# Designing a nanobody against FlgA

The target is the flagellar biosynthesis protein FlgA from a Planctomycetota bacterium, possibly just one domain of it.

Target sequence: MKIRSKRPGPLVIADAKLRLRRGEVVEVKALSPQGEGALSRGFIEQVADETPVGVPDAPKAAPQTPAEYDRLSVAEAIEQIGDESDPKKLEALLKTEKRKTVLDALKRRLQEVKPGGTQ

Starting nanobody: QVQLVESGGGLVQAGGSLRLSCAASGSISNYLSTGWYRQAPGKQRELVATIVDYVIIAYADSVKGRFTISRDNAKNTVYLQMNSLKPEDTAVYYCRHRGRYYGGSVSYWGQGTQVTVSS

A model of the two together, with the target as the first chain:
């Protein structure tokens, strides 16, 4: 069976020695007791057998600093912002970004990742 | 569970047009953004166009002025209008949806649609 983590950060299922990243799909023969608990709590979901295993395709070597973001095109920067979930990192980018469209994406993304974010 | 289906690909002569569609086959309760990517044989997958919440739009420089991304919220469908096609636009085109998920986001990828531009 294949399972996906629904947690925004790392999910540990200790009795199965599993550590799942955000949205990661893994194949297991059966759920452990802690795996069953995670399923019932909605921390993981069962997915179709044709779902690829591994972490969802995201840009490798994601930018970590404002200087690294500045080297991306407007479109690339907007896509990378969509993969960023740390509000402190997004706030730091907001202070230095000057490209209008990227600023709009940053402001919108911050609303999405805040507690009680936009619905 | 959301599944994405790309359509509208095919064989077209240089200078021609195609319209790609990315339709979701399930409910996307917390839609965030869509990106169109393409991958030519032997090349890395590259971003072509992105739309965030139907208002923030950006394109790769190689397609700017020729391609237009749009969203039909009522049909849960994102389009890529491709005009003035060139042989170098030949690739498999993928759509990527992002949805809100527990204060973060999750990505969905389509299976791809082939676009072939003959000279």
């Amino acid at each position: 069976m294949k399972i996906r983590s629904k947690r925004p950060g790392p999910l540990v299922i200790a009795d199965a020695k599993l550590r799942l990243r955000r949205g990661e799909v893994v194949e297991v023969k059966a759920l452990s007791p802690q795996g069953e608990g995670a399923l019932s709590r909605g921390f993981i979901e069962q997915v179709a057998d044709e779902t690829p295993v591994g972490v969802p395709d995201a840009p490798k070597a994601a930018p970590q600093t404002p200087a690294e973001y500045d080297r991306l095109s407007v479109a690339e920067a907007i896509e990378q912002i969509g993969d960023e979930s740390d509000p402190k990192k997004l706030e730091a980018l907001l202070k230095t970004e000057k490209r209008k469209t990227v600023l709009d994406a940053l402001k919108r993304r911050l609303q999405e990742v805040k507690p009680g974010g936009t619905q | 569970q959301v599944q994405l289906v790309e359509s509208g690909g095919g064989l077209v002569q240089a200078g021609g047009s195609l319209r790609l569609s990315c339709a979701a086959s399930g409910s996307i309760s917390n839609y965030l953004s869509t990106g169109w990517y393409r991958q030519a044989p032997g090349k890395q997958r590259e971003l072509v166009a992105t739309i965030v919440d139907y208002v923030i739009i950006a394109y790769a420089d190689s397609v700017k002025g020729r391609f237009t991304i749009s969203r039909d919220n009522a049909k849960n469908t994102v389009y890529l209008q491709m005009n003035s096609l060139k042989p170098e636009d030949t690739a498999v085109y993928y759509c990527r949806h992002r949805g809100r998920y527990y204060g973060g986001s999750v990505s969905y990828w389509g299976q791809g649609t082939q676009v072939t531009v003959s000279s």

Residues are numbered sequentially along each chain, not by an antibody scheme. Every structure and outcome here is a model's prediction, not a laboratory measurement.

The starting site is largely helical. The target's acidic Glu79 and Asp83 meet the binder's CDR3 residues Arg96 and Arg98, while binder Tyr37 and Thr50 hydrogen-bond to Glu79. Nearby, target Val74, Ala75, Ile78 and Ala105 offer nonpolar surface, and target Arg108 pairs with binder Asp53.

## Trial 1

With L32F in CDR1, I57T in CDR2, and G99N and S105Y in CDR3, the nanobody is much less likely to bind, by the model. Binder Leu32 originally rests against target Glu112, while the other three positions contribute little contact. The variant has no reliable placement. New aromatic rings could crowd the interface, but no single swap can be blamed.

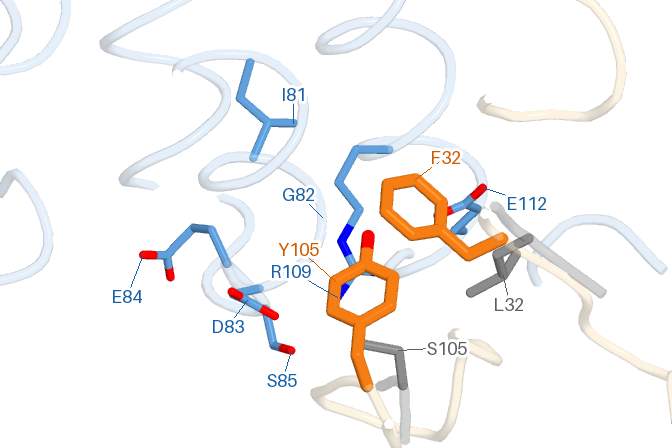
S105Y and L32F, laid onto the earlier pose near target Gly82, Arg109 and Glu112, with old side chains gray, new ones orange and target residues blue. Here and below, any dashes link polar atoms that lie close in one sampled model; a bond that most other predictions lack is treated as absent in the text.

## Trial 2

The CDR3 swaps R96Y and R98K make binding less likely, by the model. Both arginines form salt bridges with target Glu79 and Asp83, and without them the pose becomes uncertain. Tyrosine has no charge, and lysine offers fewer hydrogen-bonding directions than arginine, so either could loosen the hold on this acidic patch.

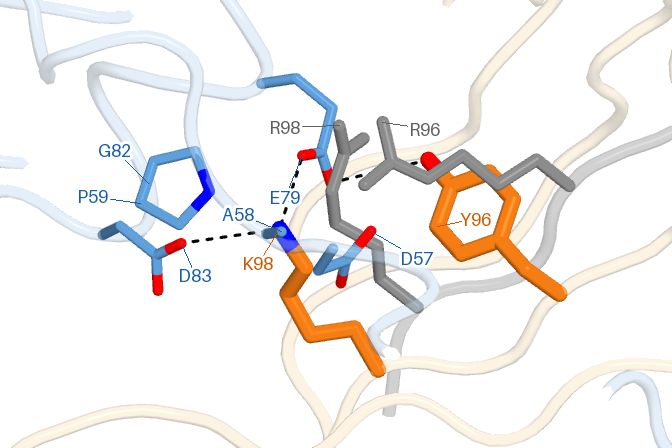
R98K and R96Y with target Glu79, Gly82 and Asp83.

## Trial 3

I56L in CDR2 and Y102G in CDR3 leave the predicted likelihood of binding about the same. Binder Ile56 lies against target Asp104 and Ala105; leucine meets Ala105 and Arg108 instead. Position 102 has no lasting contact either way. As the pose shifts, gains and losses around target Glu79 appear to balance. The starting design stays.

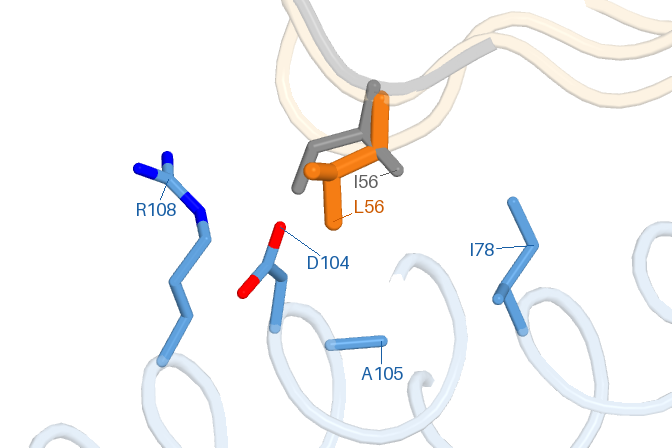
I56L near target Asp104, Ala105 and Arg108, with the old binder laid onto the new pose.

## Trial 4

R98Y and Y102R, both in CDR3, give a design the model finds far less likely to bind. Binder Arg98 grips the backbone and side chain of target Glu79, as well as Asp83, whereas Tyr102 has no regular partner. The variant cannot be placed with confidence, suggesting that an arginine farther along the loop cannot replace this one.

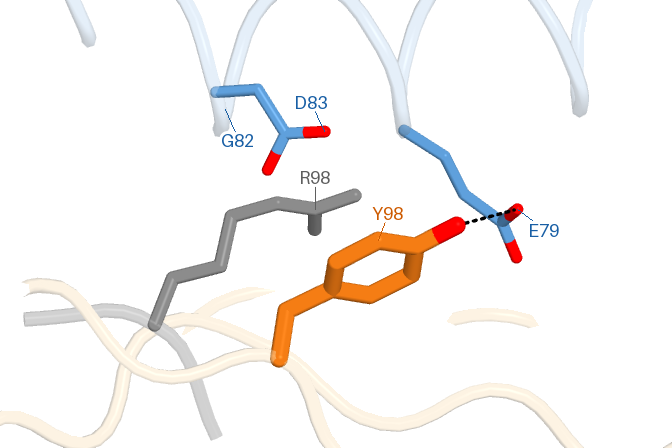
R98Y with target Glu79, Gly82 and Asp83.

## Trial 5

After G35S in CDR1 and Y108F in CDR3, the nanobody is more likely to bind, by the model. Binder Gly35 only grazes target Glu79, but serine's small hydroxyl group hydrogen-bonds to it. The pose shifts, with binder Tyr37 settling against Glu79 and Thr50 letting go. Position 108 has no consistent contact before or after, so serine is the more plausible contributor. Both swaps are carried forward.

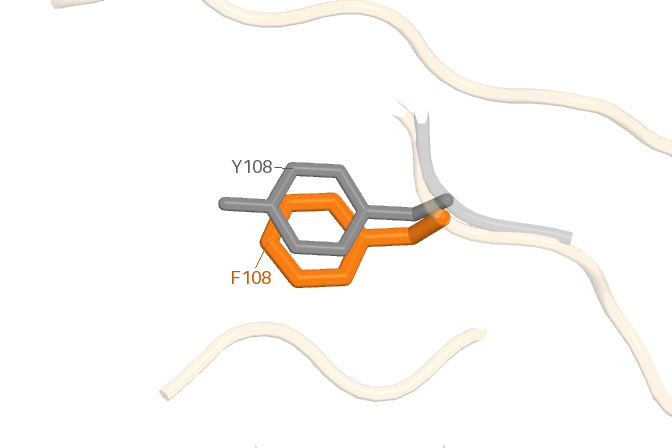
Y108F, with no target residue close enough to be drawn.

## Trial 6

Combining L32R in CDR1 with R98E in CDR3 makes predicted binding much less likely. Binder Leu32's contact with target Glu112 and Arg98's salt bridges give way to an uncertain pose. Glutamate at 98 would face the target's negative Glu79 and Asp83, so repulsion is a reasonable explanation, although L32R may contribute.

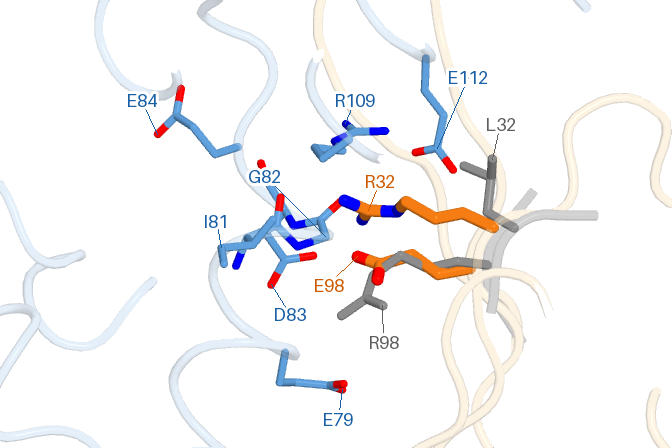
L32R and R98E, laid onto the earlier pose near target Glu79, Asp83 and Glu112.

## Trial 7

With T50S and D53W in CDR2, plus G104Y and S107V in CDR3, the model considers binding far less likely. Beforehand, binder Thr50 touches target Ile78, Asp53 pairs with target Arg108, and the CDR3 positions lack stable partners. No dependable pose remains. Tryptophan cannot form the salt bridge and serine offers less nonpolar surface, and either may matter.

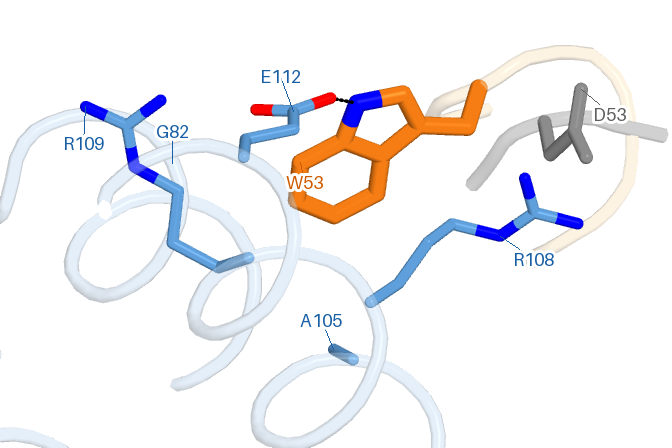
D53W with target Ala105, Arg108 and Arg109.

## Trial 8

The CDR2 swaps T50V and I57K make the design more likely to bind, by the model. Binder Thr50 no longer hydrogen-bonds to target Glu79 and contacts just Ile78. Valine replaces its hydroxyl with a methyl and nestles against both Ala75 and Ile78, probably a better match for this nonpolar patch. Position 57 still only brushes target Thr101. The pair joins the best design so far.

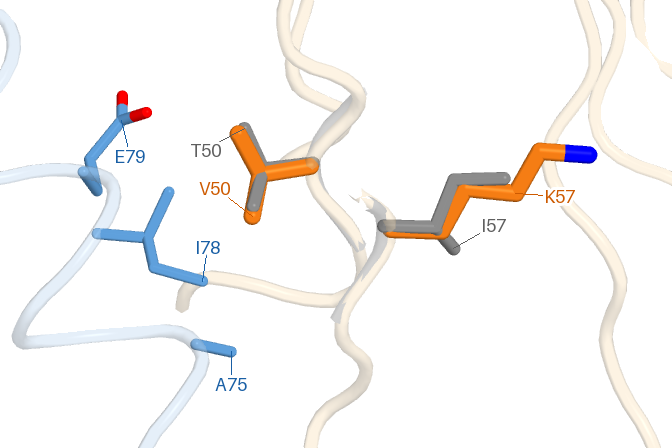
T50V and I57K near target Ala75, Ile78 and Glu79, with the old binder laid onto the new pose.

## Trial 9

Restoring the original residues with S35G and F108Y leaves the nanobody much less likely to bind, by the model. Binder position 35 loses its hydrogen bond to target Glu79, and Tyr108 merely skims target Leu18 and Glu24 in a shifted pose. With valine at 50 unable to donate a side-chain hydrogen bond, Ser35 may matter all the more.

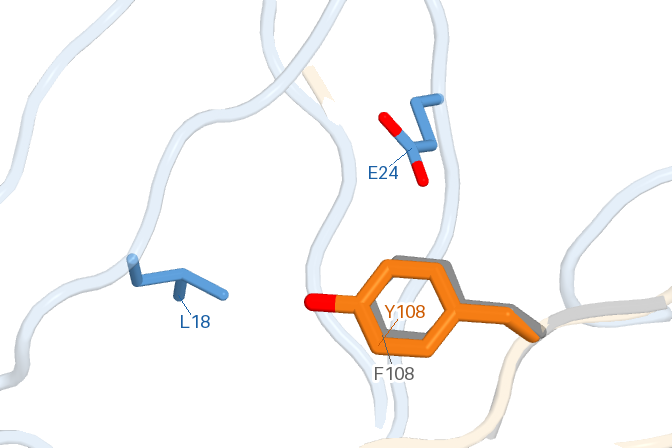
F108Y near target Leu18 and Glu24, with the old binder laid onto the new pose.

## Trial 10

R96K, G99L, Y101M and S105T, all in CDR3, raise the predicted likelihood of binding. Binder Lys96 keeps the salt bridge to target Glu79 but loses Asp83. Where Ser105 made only glancing contact, Thr105 rests on and hydrogen-bonds to target Arg109, and pairs backbone to backbone with target Ser40. Leu99 and Met101 contribute little directly.

In the shifted pose, binder Trp109 hydrogen-bonds to target Glu45, though binder Arg45 comes near the like-charged target Arg4. The broader interface may explain the gain. All four swaps are kept.

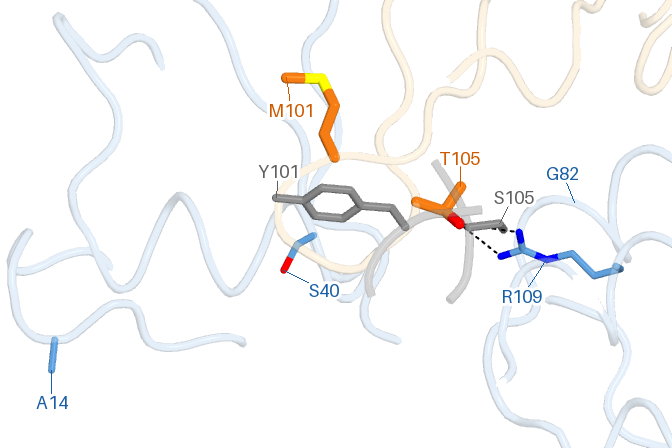
S105T and Y101M with target Ser40, Gly82 and Arg109.

## Trial 11

With Y102F and S107T in CDR3, the nanobody is about as likely to bind as before, by the model. Binder Tyr102 now lies against target Ser40 with a backbone hydrogen bond, and phenylalanine only grazes it. Meanwhile, Thr107 meets target Glu45 more fully than serine did. These effects may cancel, and neither swap is kept.

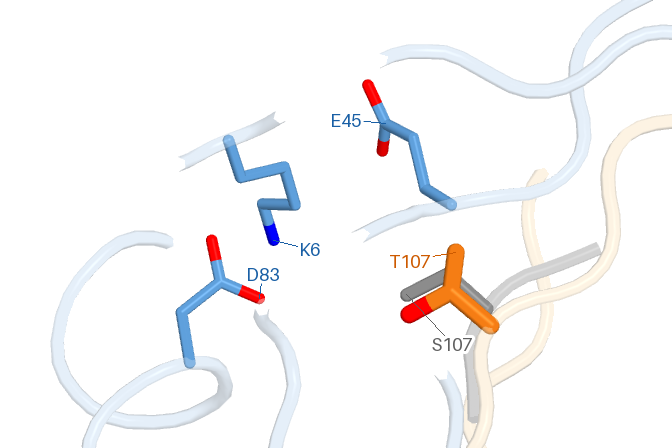
S107T with target Lys6, Glu45 and Asp83.

## Trial 12

S35R in CDR1, V50L and Y59R in CDR2, and R100D in CDR3 sharply lower the modelled chance of binding. The model finds no settled pose. Binder Ser35 and Val50 fit against target Glu79 and the Ala75–Ile78 patch, where larger residues may lack room. Binder Arg100 had also bonded to target Glu112's backbone, while Tyr59 was peripheral.

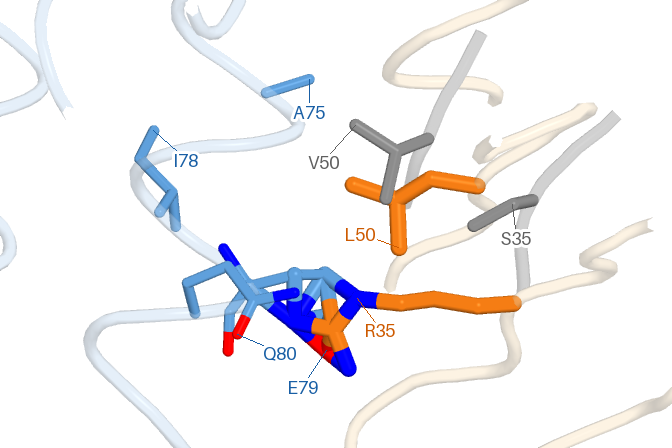
S35R and V50L with target Ala75, Ile78 and Glu79.

## Trial 13

Binding becomes less likely, by the model, with L32M in CDR1 and Y102L in CDR3. Binder position 32 moves from target Glu112 to Gly82, and Leu102 hardly reaches target Ser40. Binder Arg100 trades its hydrogen bond to Glu112's backbone for a salt bridge, apparently too little to offset losses that include binder Arg98's bond to Gly82.

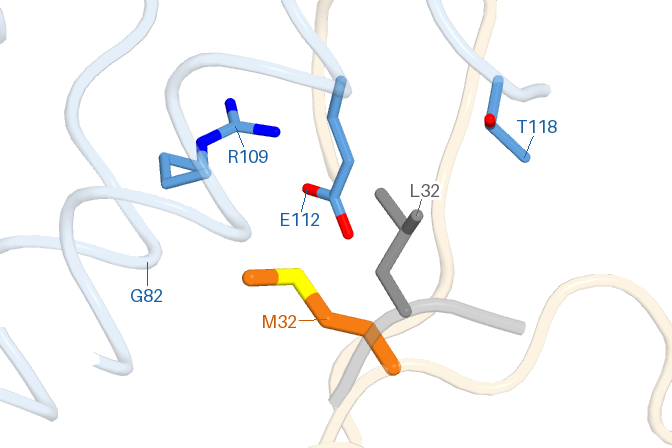
L32M with target Gly82, Arg109 and Glu112.

## Trial 14

The CDR3 swaps K96E and R100P yield a design far less likely to bind, by the model. Binder Lys96's salt bridge with target Glu79 becomes a meeting of negative charges, and Pro100 loses arginine's bond to target Glu112. The pose shifts and contacts with target Ser40 are lost. Both repulsion and proline's backbone restriction could displace the loop.

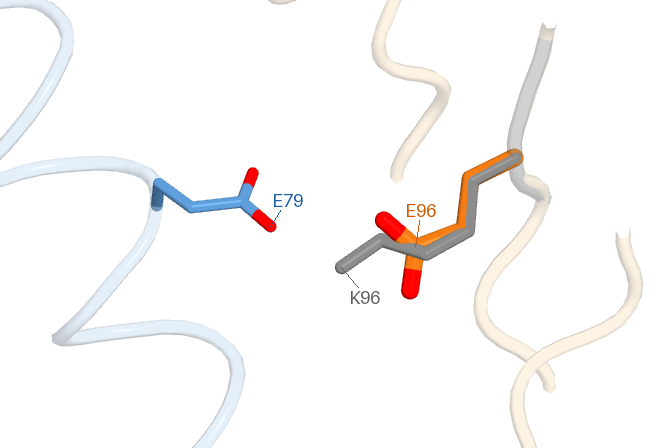
K96E beside target Glu79, with the old binder laid onto the new pose.

## Trial 15

With I56W and Y59F in CDR2, and Y102Q and G104S in CDR3, predicted binding is much less likely. Binder Trp56 gains a hydrogen bond to target Asp104 and trades Ala105 for Arg108, while position 59 stays peripheral. However, binder positions 102 and 104 leave target Ser40, and Thr105 loses its backbone pairing there. Loosening CDR3 seems to outweigh the local gain.

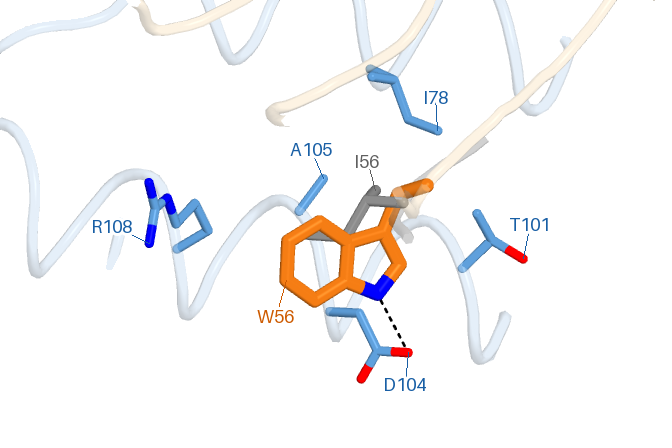
I56W with target Asp104, Ala105 and Arg108.

## Trial 16

Y102W and T105S in CDR3 make the nanobody less likely to bind, by the model. Binder Trp102 loses tyrosine's hold on target Ser40, and Ser105 lacks threonine's bonds to target Ser40 and Arg109. Binder Arg98 also loses its bonds to target Glu79 and approaches the positive Arg109. Threonine's extra methyl may help seat the loop, though tryptophan's bulk could also be responsible.

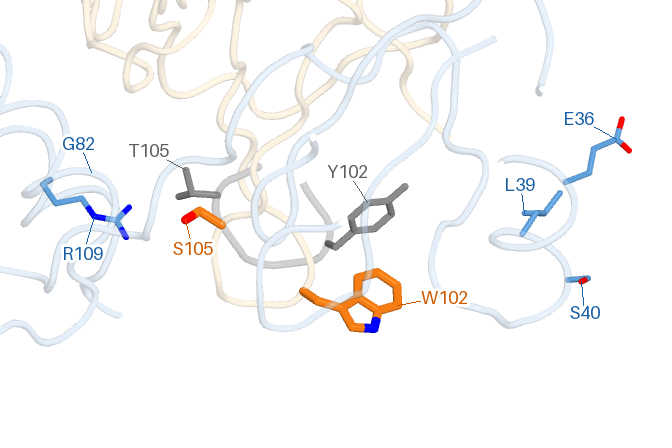
T105S and Y102W with target Leu39, Ser40 and Arg109.

## Trial 17

L32I and S35Q in CDR1, with G104T and F108N in CDR3, leave binding far less likely in the model's view. Binder Ile32 still meets target Glu112, but Gln35 loses serine's hydrogen bond to target Glu79, and positions 104 and 108 lose faint contacts. As the pose shifts, binder Lys96 and Arg98 both lose their salt bridges to Glu79. Glutamine may be too long for this spot.

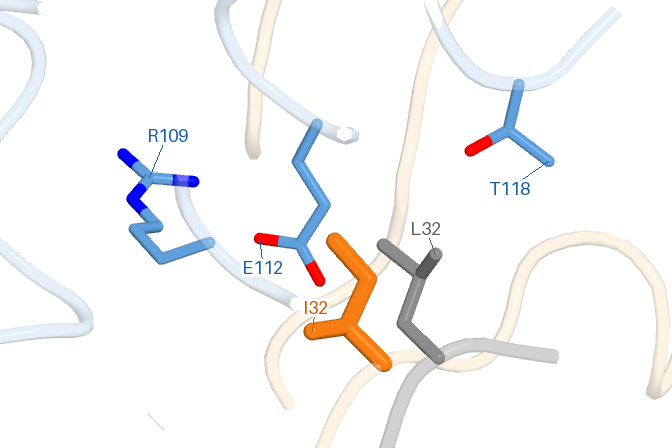
L32I with target Arg109, Glu112 and Thr118.

## What this target wants

The best design overall comes from trial 10 and carries G35S, T50V, I57K, R96K, G99L, Y101M, S105T and Y108F. By the model, it is much more likely to bind than the start, and its interface is confidently predicted.

Final nanobody: QVQLVESGGGLVQAGGSLRLSCAASGSISNYLSTSWYRQAPGKQRELVAVIVDYVIKAYADSVKGRFTISRDNAKNTVYLQMNSLKPEDTAVYYCKHRLRMYGGTVSFWGQGTQVTVSS

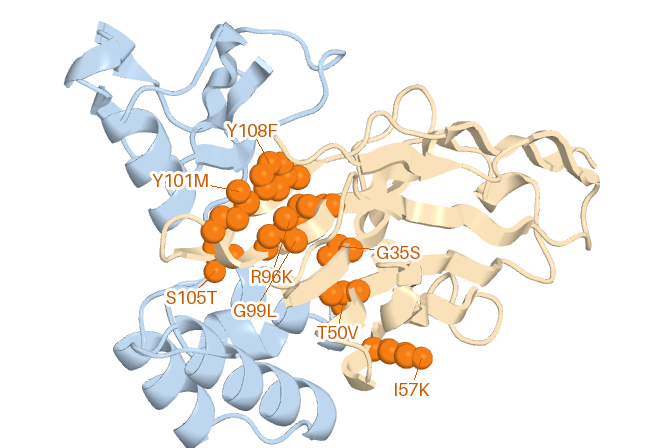
The final complex, with the target pale blue, the binder pale orange and side chains that differ from the start as orange spheres.

Because swaps came in groups, individual preferences are inferences. The predictions favor surrounding target Glu79 with a small hydroxyl at binder position 35, tyrosine at 37, a positive side chain at 96, and arginine at 98, which also reaches target Asp83.

On the nonpolar patch, they favor binder Leu47, Val50, Ile56 and Ala58, with Asp53 alongside to pair with target Arg108. Toward the edges, they favor binder Leu32 and Arg100 at target Glu112, Tyr102 at target Ser40, and Thr105 linking Ser40 and Arg109. Phenylalanine at 102 also appears tolerable.

The predictions argue against negative charge at binder positions 96 or 98, replacing Arg98, removing or enlarging Ser35's side chain, and swaps that pull CDR3 away from target Ser40.